# Editing a nanobody against an Oscillibacter DUF3795 protein

The target was a DUF3795 domain-containing protein from Oscillibacter sp. 1-3, or possibly one domain of it.

Target sequence: MKRIPDEDCASICGLFCGACPSFPDECHGCLSDYVRKGCQNCADHGFLDCAVCHGVRRCCECQDFPCEKLREFSTKPVINGICNHASVIPDSLRMREVGIPQWLREKIEQHKCPACGELITWFDMGSHRCNGQKHP

Starting nanobody (VHH): EVQLLESGGGLVQPGGSLRLSCAASGRTDSIYAMAWFRQAPGKERELVSEIYKSGSTYYADSVKGRFTISRDNSKNTLYLQMNSLKPEDTAVYYCNAKTARRGRVDSYWGQGTLVTVSS

Backbone model:
């Protein structure tokens, strides 16, 4: 059975974990019990520790949002013209506006291939192919 | 696409004031943040101030208390009120807009407006 992203995929920093190449085989989301060991978004950047320190579950709930740490995270790395971190601020703003459940519905639809139903990773947006066709 | 057009630059004496404007046109409904950057001769472009659609603002330490960023959403116009200007504020000031659509984030720049602070 293919796992559908739930609220654990609304990451602390604002990434949609359903678009991560590790989802779902190696990770069920940033806030789940099954997280890829050494995940760069949490382990390397200290977002879990920061959230605990500030008494929030996610950066979008923080009084300092969007803080310098989050702004700097959102600008790098850029790999082959793609920065998957670039979305964290606008996505966190959207989470605040419409709530997590509605935000998840939007992100799933945004990343779902209409032809094959698979979730398209951050890095394959605009280059996904199925049945010999390129999908947006 | 978003197009940005800056105005309001010029020559001013130390201690003076200027107000920069940036008119945004095109697909402005996807803008989630607008900012002012500046680049002095021989230096890298630096973020001066940013305003998010939520109303939250950011200011570089060098301009806090002297500069005020604001946005008129009805006119899609960004402003920077610059008070107590110093020679160190001399730079080309660039308007920046960040958009988010269907998981794609893009950044747009104006052509810049020159601010010279000199006695």
């Amino acid at each position: 059975m293919k796992r559908i992203p739930d609220e654990d995929c609304a990451s602390i920093c604002g990434l949609f974990c359903g678009a991560c190449p590790s989802f779902p085989d190696e990770c069920h989301g940033c806030l789940s019990d099954y997280v890829r060991k050494g995940c760069q978004n949490c382990a390397d950047h200290g977002f879990l520790d920061c959230a605990v320190c500030h008494g929030v579950r996610r950066c979008c709930e923080c009084q300092d949002f969007p803080c310098e740490k989050l702004r700097e995270f959102s600008t790098k790395p850029v790999i082959n013209g793609i920065c998957n971190h670039a979305s964290v601020i606008p996505d966190s703003l959207r989470m605040r506006e419409v709530g997590i459940p509605q935000w998840l519905r939007e992100k799933i639809e945004q990343h779902k291939c209409p032809a094959c139903g698979e979730l398209i990773t951050w890095f394959d947006m605009g280059s996904h192919r199925c049945n010999g066709q390129k999908h947006p | 696409e978003v197009q940005l057009l800056e105005s309001g630059g010029g020559l001013v004496q130390p201690g003076g004031s200027l107000r920069l404007s940036c008119a945004a046109s095109g697909r402005t409904d996807s803008i989630y943040a607008m900012a002012w950057f500046r680049q002095a001769p021989g230096k890298e472009r630096e973020l001066v101030s940013e305003i998010y659609k939520s109303g939250s603002t950011y200011y570089a330490d060098s301009v806090k208390g002297r500069f005020t960023i604001s946005r008129d959403n009805s006119k899609n116009t960004l402003y920077l009120q610059m008070n107590s200007l110093k020679p160190e504020d001399t730079a080309v000031y660039y308007c920046n807009a960040k958009t988010a659509r269907r998981g794609r984030v893009d950044s747009y720049w104006g052509q810049g407006t020159l601010v010279t602070v000199s006695s």

Numbering is sequential along each chain, not an antibody scheme. All structures and outcomes were computed by prediction, not measured in an assay.

The starting design sat on a largely helical face of the target. Binder Y32 in CDR1 lay against target I89, P90 and L93. In CDR2, Y52 contacted target P66 and I89, K53 formed a salt bridge with target E97, and Y58 rested on target R71. In CDR3, A100 met target P90, the G103 backbone hydrogen-bonded to target Q110, and V105 touched target A86 and S87.

## Trial 1: Y32->K and Y58->S

Binder Y32 had covered target I89, P90 and L93, and Y58 had rested on target R71. Predicted affinity fell sharply, and the variant could not be placed reliably. Lysine probably suited the nonpolar patch poorly, though both tyrosines were removed at once.

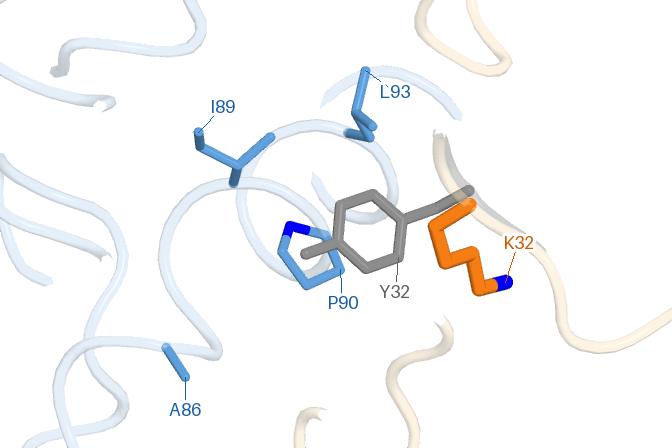
Y32->K overlaid on the earlier pose near target A86, I89, P90 and L93, with the old side chain gray, the new one orange and target residues blue. In every panel, a dashed line is a polar contact in that particular model; the text counts only contacts that most of the models share.

## Trial 2: Y32->A and R102->G

Binder Y32 lay on the same patch, while R102 in CDR3 only grazed target Q110. The pair brought a large fall in predicted affinity and left the pose uncertain. Alanine likely left the patch uncovered, although glycine may also have loosened CDR3.

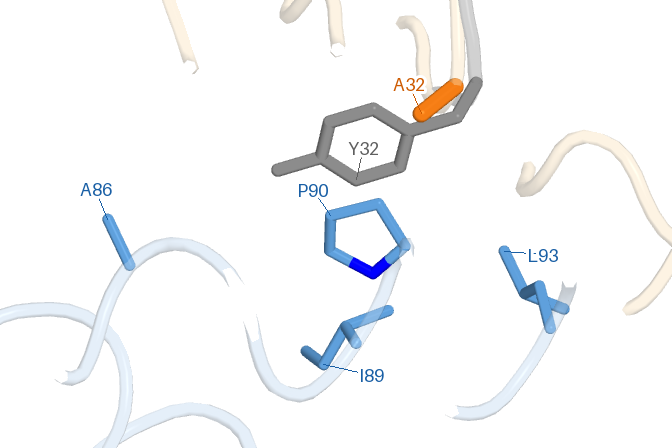
Y32->A overlaid on the earlier pose near target I89, P90 and L93.

## Trial 3: Y32->W and Y58->G

The binder tyrosines on target I89, P90 and L93 and on target R71 became the largest and smallest residues, respectively. Predicted affinity fell steeply, with no dependable binding geometry. Tryptophan may have fitted badly, but its effect could not be separated from glycine's.

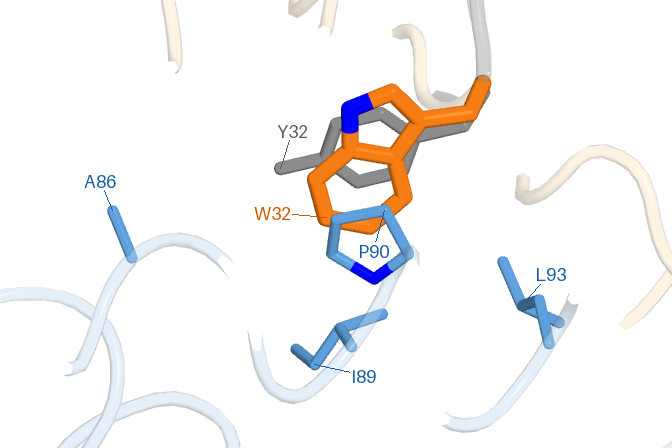
Y32->W overlaid on the earlier pose near target I89, P90 and L93.

## Trial 4: Y52->E and Y58->M

In CDR2, Y52 had contacted target P66 and I89, and Y58 target R71. A large fall in predicted affinity followed, and the placement became unreliable. A carboxylate was plausibly a poor partner for proline and isoleucine.

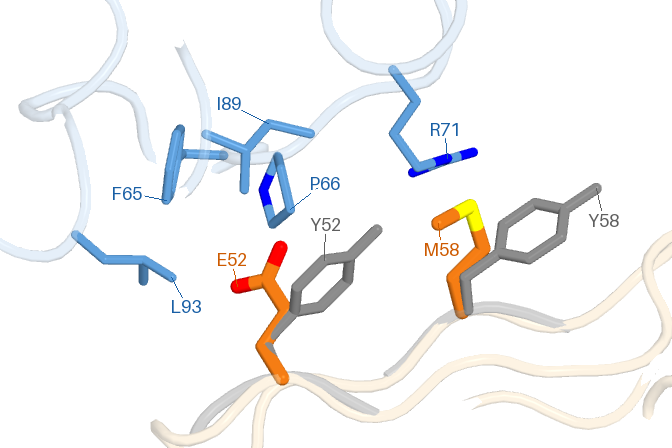
Y52->E and Y58->M overlaid on the earlier pose near target P66, R71 and I89.

## Trial 5: Y52->M and S56->T

Binder Y52 sat against target P66 and I89, and S56 brushed target F65 and P66. Predicted affinity fell far, leaving no trustworthy pose. Because the threonine edit was conservative, the likelier cause was flexible methionine replacing a flat ring.

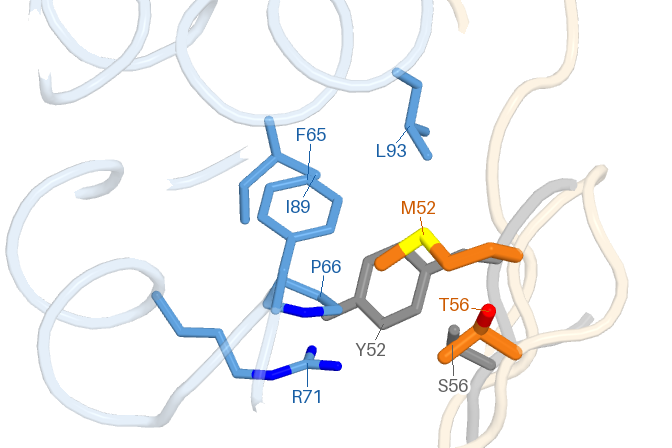
Y52->M and S56->T near target F65, P66 and I89.

## Trial 6: Y52->I and Y58->V

Branched aliphatic residues replaced the binder rings on target P66 and I89 and on target R71. Predicted affinity fell heavily, and the arrangement of the complex was unclear. Hydrophobicity alone apparently did not replace the tyrosines' shape and reach.

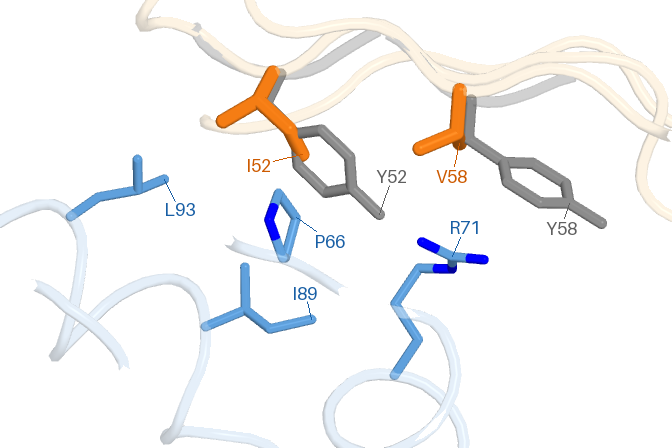
Y52->I and Y58->V near target P66, R71 and I89.

## Trial 7: S54->N and A100->Y

Binder S54 had grazed target L93, and A100 had touched only target P90. Predicted affinity rose, and the variant became the running best. Y100 spread over target S87, P90 and D91 and hydrogen-bonded to D91 and K107, while N54 settled against target L93. Tyrosine probably suited this spot by offering a ring to the proline and a hydroxyl to the charged residues, though either edit could have contributed.

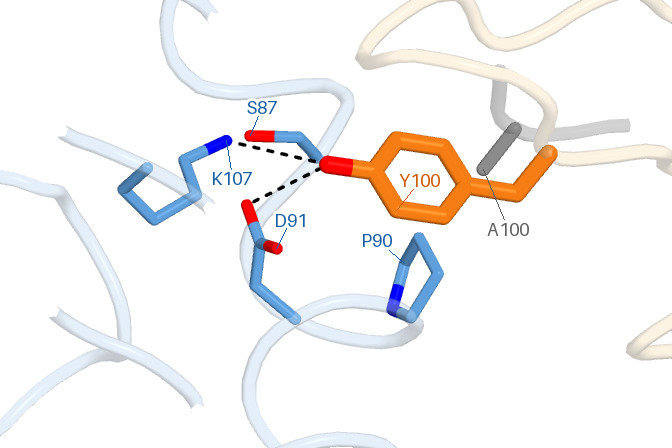
A100->Y near target S87, P90, D91 and K107.

## Trial 8: Y32->N and Y100->N

Binder Y32 covered target I89, P90 and L93, while Y100 spanned target S87, P90, D91 and K107. Predicted affinity fell markedly, and no pose was convincing. Short, polar asparagines presumably could not replace the two rings around target P90.

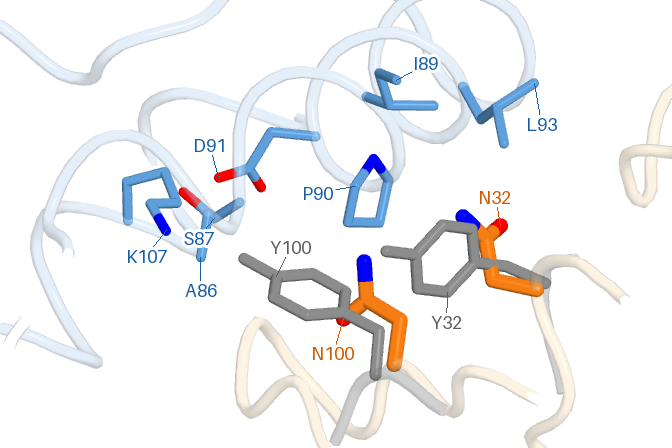
Y32->N and Y100->N overlaid on the earlier pose near target I89, P90, D91 and K107.

## Trial 9: G103->S and S107->D

In CDR3, G103 now only skimmed target Q110, and S107 made no consistent contact. With these edits predicted affinity rose, and both joined the running best. S103 hydrogen-bonded to target K107, Q110 and H111, whereas D107 stayed clear of the target. A small hydroxyl side chain plausibly suited this polar cluster, but an indirect effect of the aspartate was not excluded.

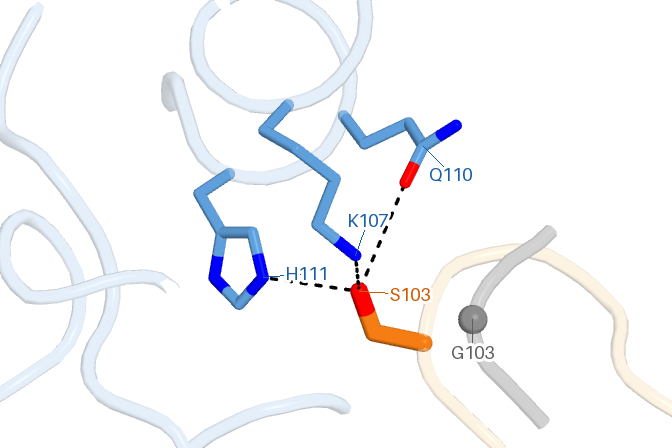
G103->S near target K107, Q110 and H111.

## Trial 10: K53->R and Y58->N

Binder K53 by then lay only loosely against target L93 and E97, and Y58 still rested on target R71. A rise in predicted affinity made this variant the running best. R53 leaned on target L93 and formed a salt bridge with E97, probably helped by its longer reach. N58 kept the contact with target R71 and added a hydrogen bond, and the unedited binder E50 gained a salt bridge to the same arginine.

The smaller residue may have made room for that pairing, although neither edit was tested alone. Since the ring at position 58 was dispensable here, the earlier losses involving it more likely arose at binder positions 32 and 52.

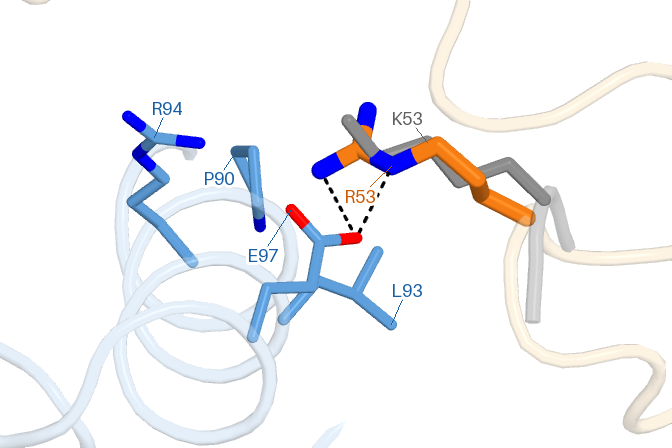
K53->R near target L93, R94 and E97.

## Trial 11: Y100->S and S103->G

Binder Y100 lay over target S87, P90 and D91 with hydrogen bonds to D91 and K107, and S103 bonded to target K107 and H111. Predicted affinity fell, so the running best stood. S100 reached only target P90, and G103 offered a backbone hydrogen bond to target Q110. Losing the polar network around K107 was the likely cost.

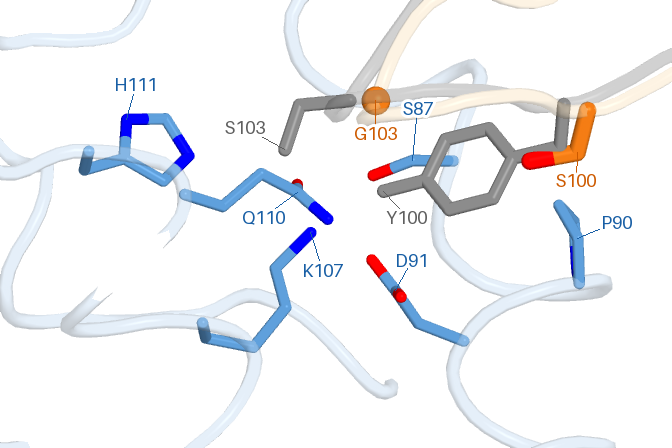
Y100->S and S103->G near target P90, D91, K107, Q110 and H111.

## Trial 12: Y52->D and S56->K

Binder Y52 now contacted target P66, R71 and I89, and S56 hydrogen-bonded to the backbone of target F65. The fall in predicted affinity was large, and the binder's position became uncertain. Aspartate probably could not cover the nonpolar surface, even with an arginine nearby, and lysine may have disrupted the backbone bond.

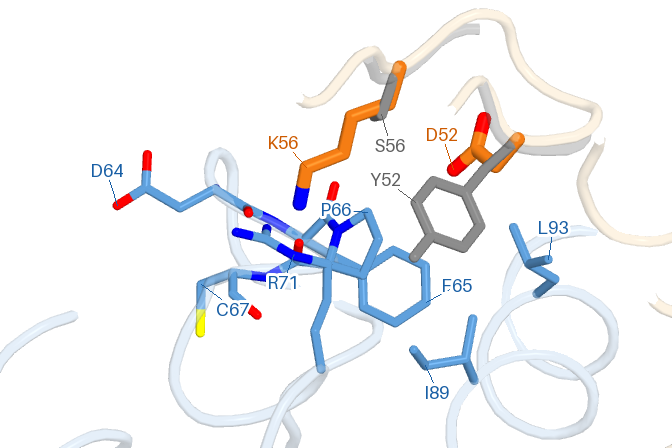
Y52->D and S56->K overlaid on the earlier pose near target F65, P66, R71 and I89.

## Trial 13: N54->G and Y100->S

Binder N54 rested on target L93, and Y100 bridged target S87, P90, D91 and K107. Predicted affinity fell substantially. G54 had no lasting contact, S100 kept only target P90, and binder N58 lost its hydrogen bond to target R71. The fall exceeded that of trial 11, which shared Y100->S, suggesting that N54 helped seat CDR2.

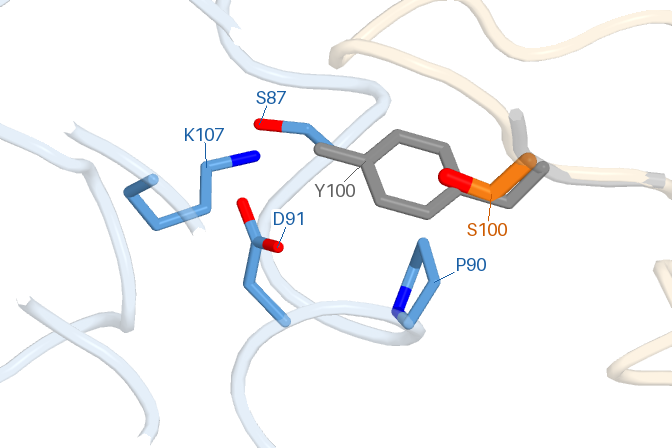
Y100->S near target S87, P90, D91 and K107.

## Trial 14: Y32->W and Y52->Q

Binder Y32 contacted target I89, P90 and L93, and Y52 target P66, R71 and I89. Predicted affinity fell far below that of the running best, with no credible placement. Changing both rings around I89 probably disturbed a close fit that tryptophan's aromatic surface did not preserve.

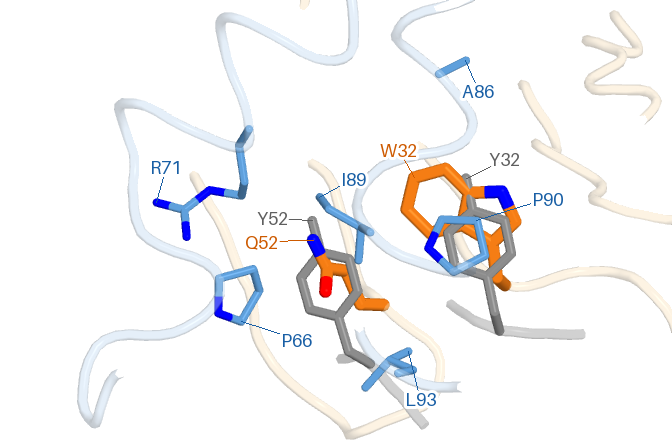
Y32->W and Y52->Q near target P66, I89, P90 and L93.

## Trial 15: R53->H and Y100->W

Binder R53 touched target L93 and paired with E97, while Y100 hydrogen-bonded to target D91 and K107. Predicted affinity fell sharply, and the pose was unresolved. Histidine is shorter and mostly uncharged, and tryptophan lacks a hydroxyl, so both sets of polar contacts may have suffered.

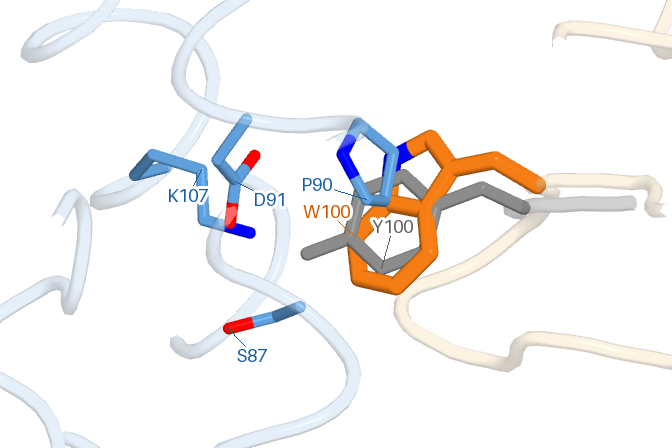
Y100->W near target S87, P90, D91 and K107.

## Trial 16: Y52->S and Y100->L

Binder Y52 lay against target P66, R71 and I89, and Y100 across target S87, P90, D91 and K107. The variant showed a steep fall in predicted affinity and could not be positioned with confidence. Serine likely covered too little surface, and leucine's side chain could make no hydrogen bonds.

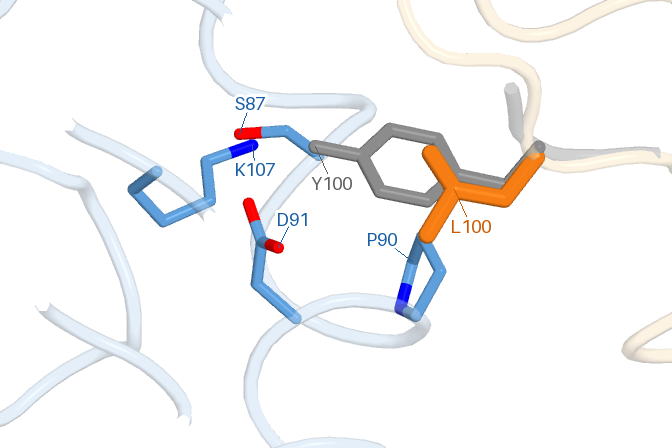
Y100->L overlaid on the earlier pose near target S87, P90, D91 and K107.

## Trial 17: Y32->L and Y52->V

Aliphatic residues replaced the binder tyrosines that together covered target P66, R71, I89, P90 and L93. Predicted affinity fell greatly, leaving the pose in doubt. The patch seemed to need the tyrosines' shape as well as their nonpolar surface.

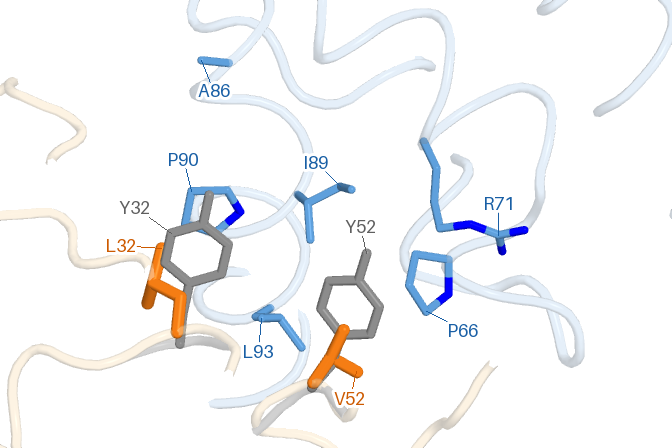
Y32->L and Y52->V overlaid on the earlier pose near target P66, I89, P90 and L93.

## The final design

The overall best came from trial 10 and carried K53->R, S54->N, Y58->N, A100->Y, G103->S and S107->D. Its predicted affinity was far above that of the start, and its interface was modelled with confidence.

Final sequence: EVQLLESGGGLVQPGGSLRLSCAASGRTDSIYAMAWFRQAPGKERELVSEIYRNGSTNYADSVKGRFTISRDNSKNTLYLQMNSLKPEDTAVYYCNAKTYRRSRVDDYWGQGTLVTVSS

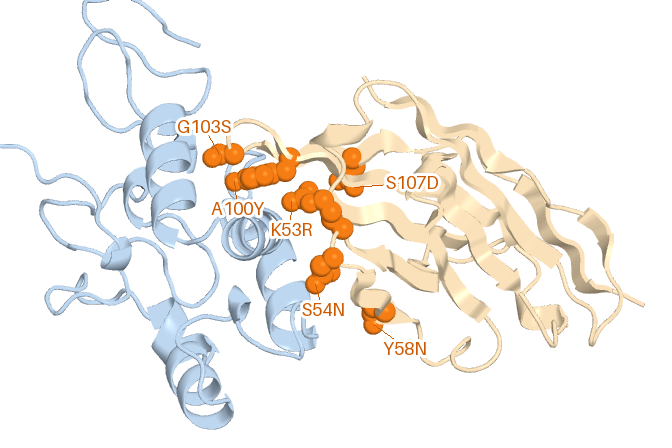
The final complex, with the target pale blue, the binder pale orange and side chains that differ from the start as orange spheres.

## What the target wants from a binder

The predictions favored tyrosines at binder positions 32 and 52 over the nonpolar surface of target P66, I89, P90 and L93. They also favored a tyrosine at 100, covering target P90 and bonding to D91 and K107.

Around this core, they favored matched polar partners on the binder: R53 for target E97, N58 and E50 for target R71, S56 for the target F65 backbone, and S103 for target K107 and H111. Binder N54 added contact with target L93, and V105 with target A86.

The predictions argued against replacing any of the three tyrosines, whether with charged, small, polar or aliphatic residues or with tryptophan where it was tried. They also disfavored variants with glycine at 54 or histidine at 53. Because every trial paired two edits, these preferences for individual positions remain inferences.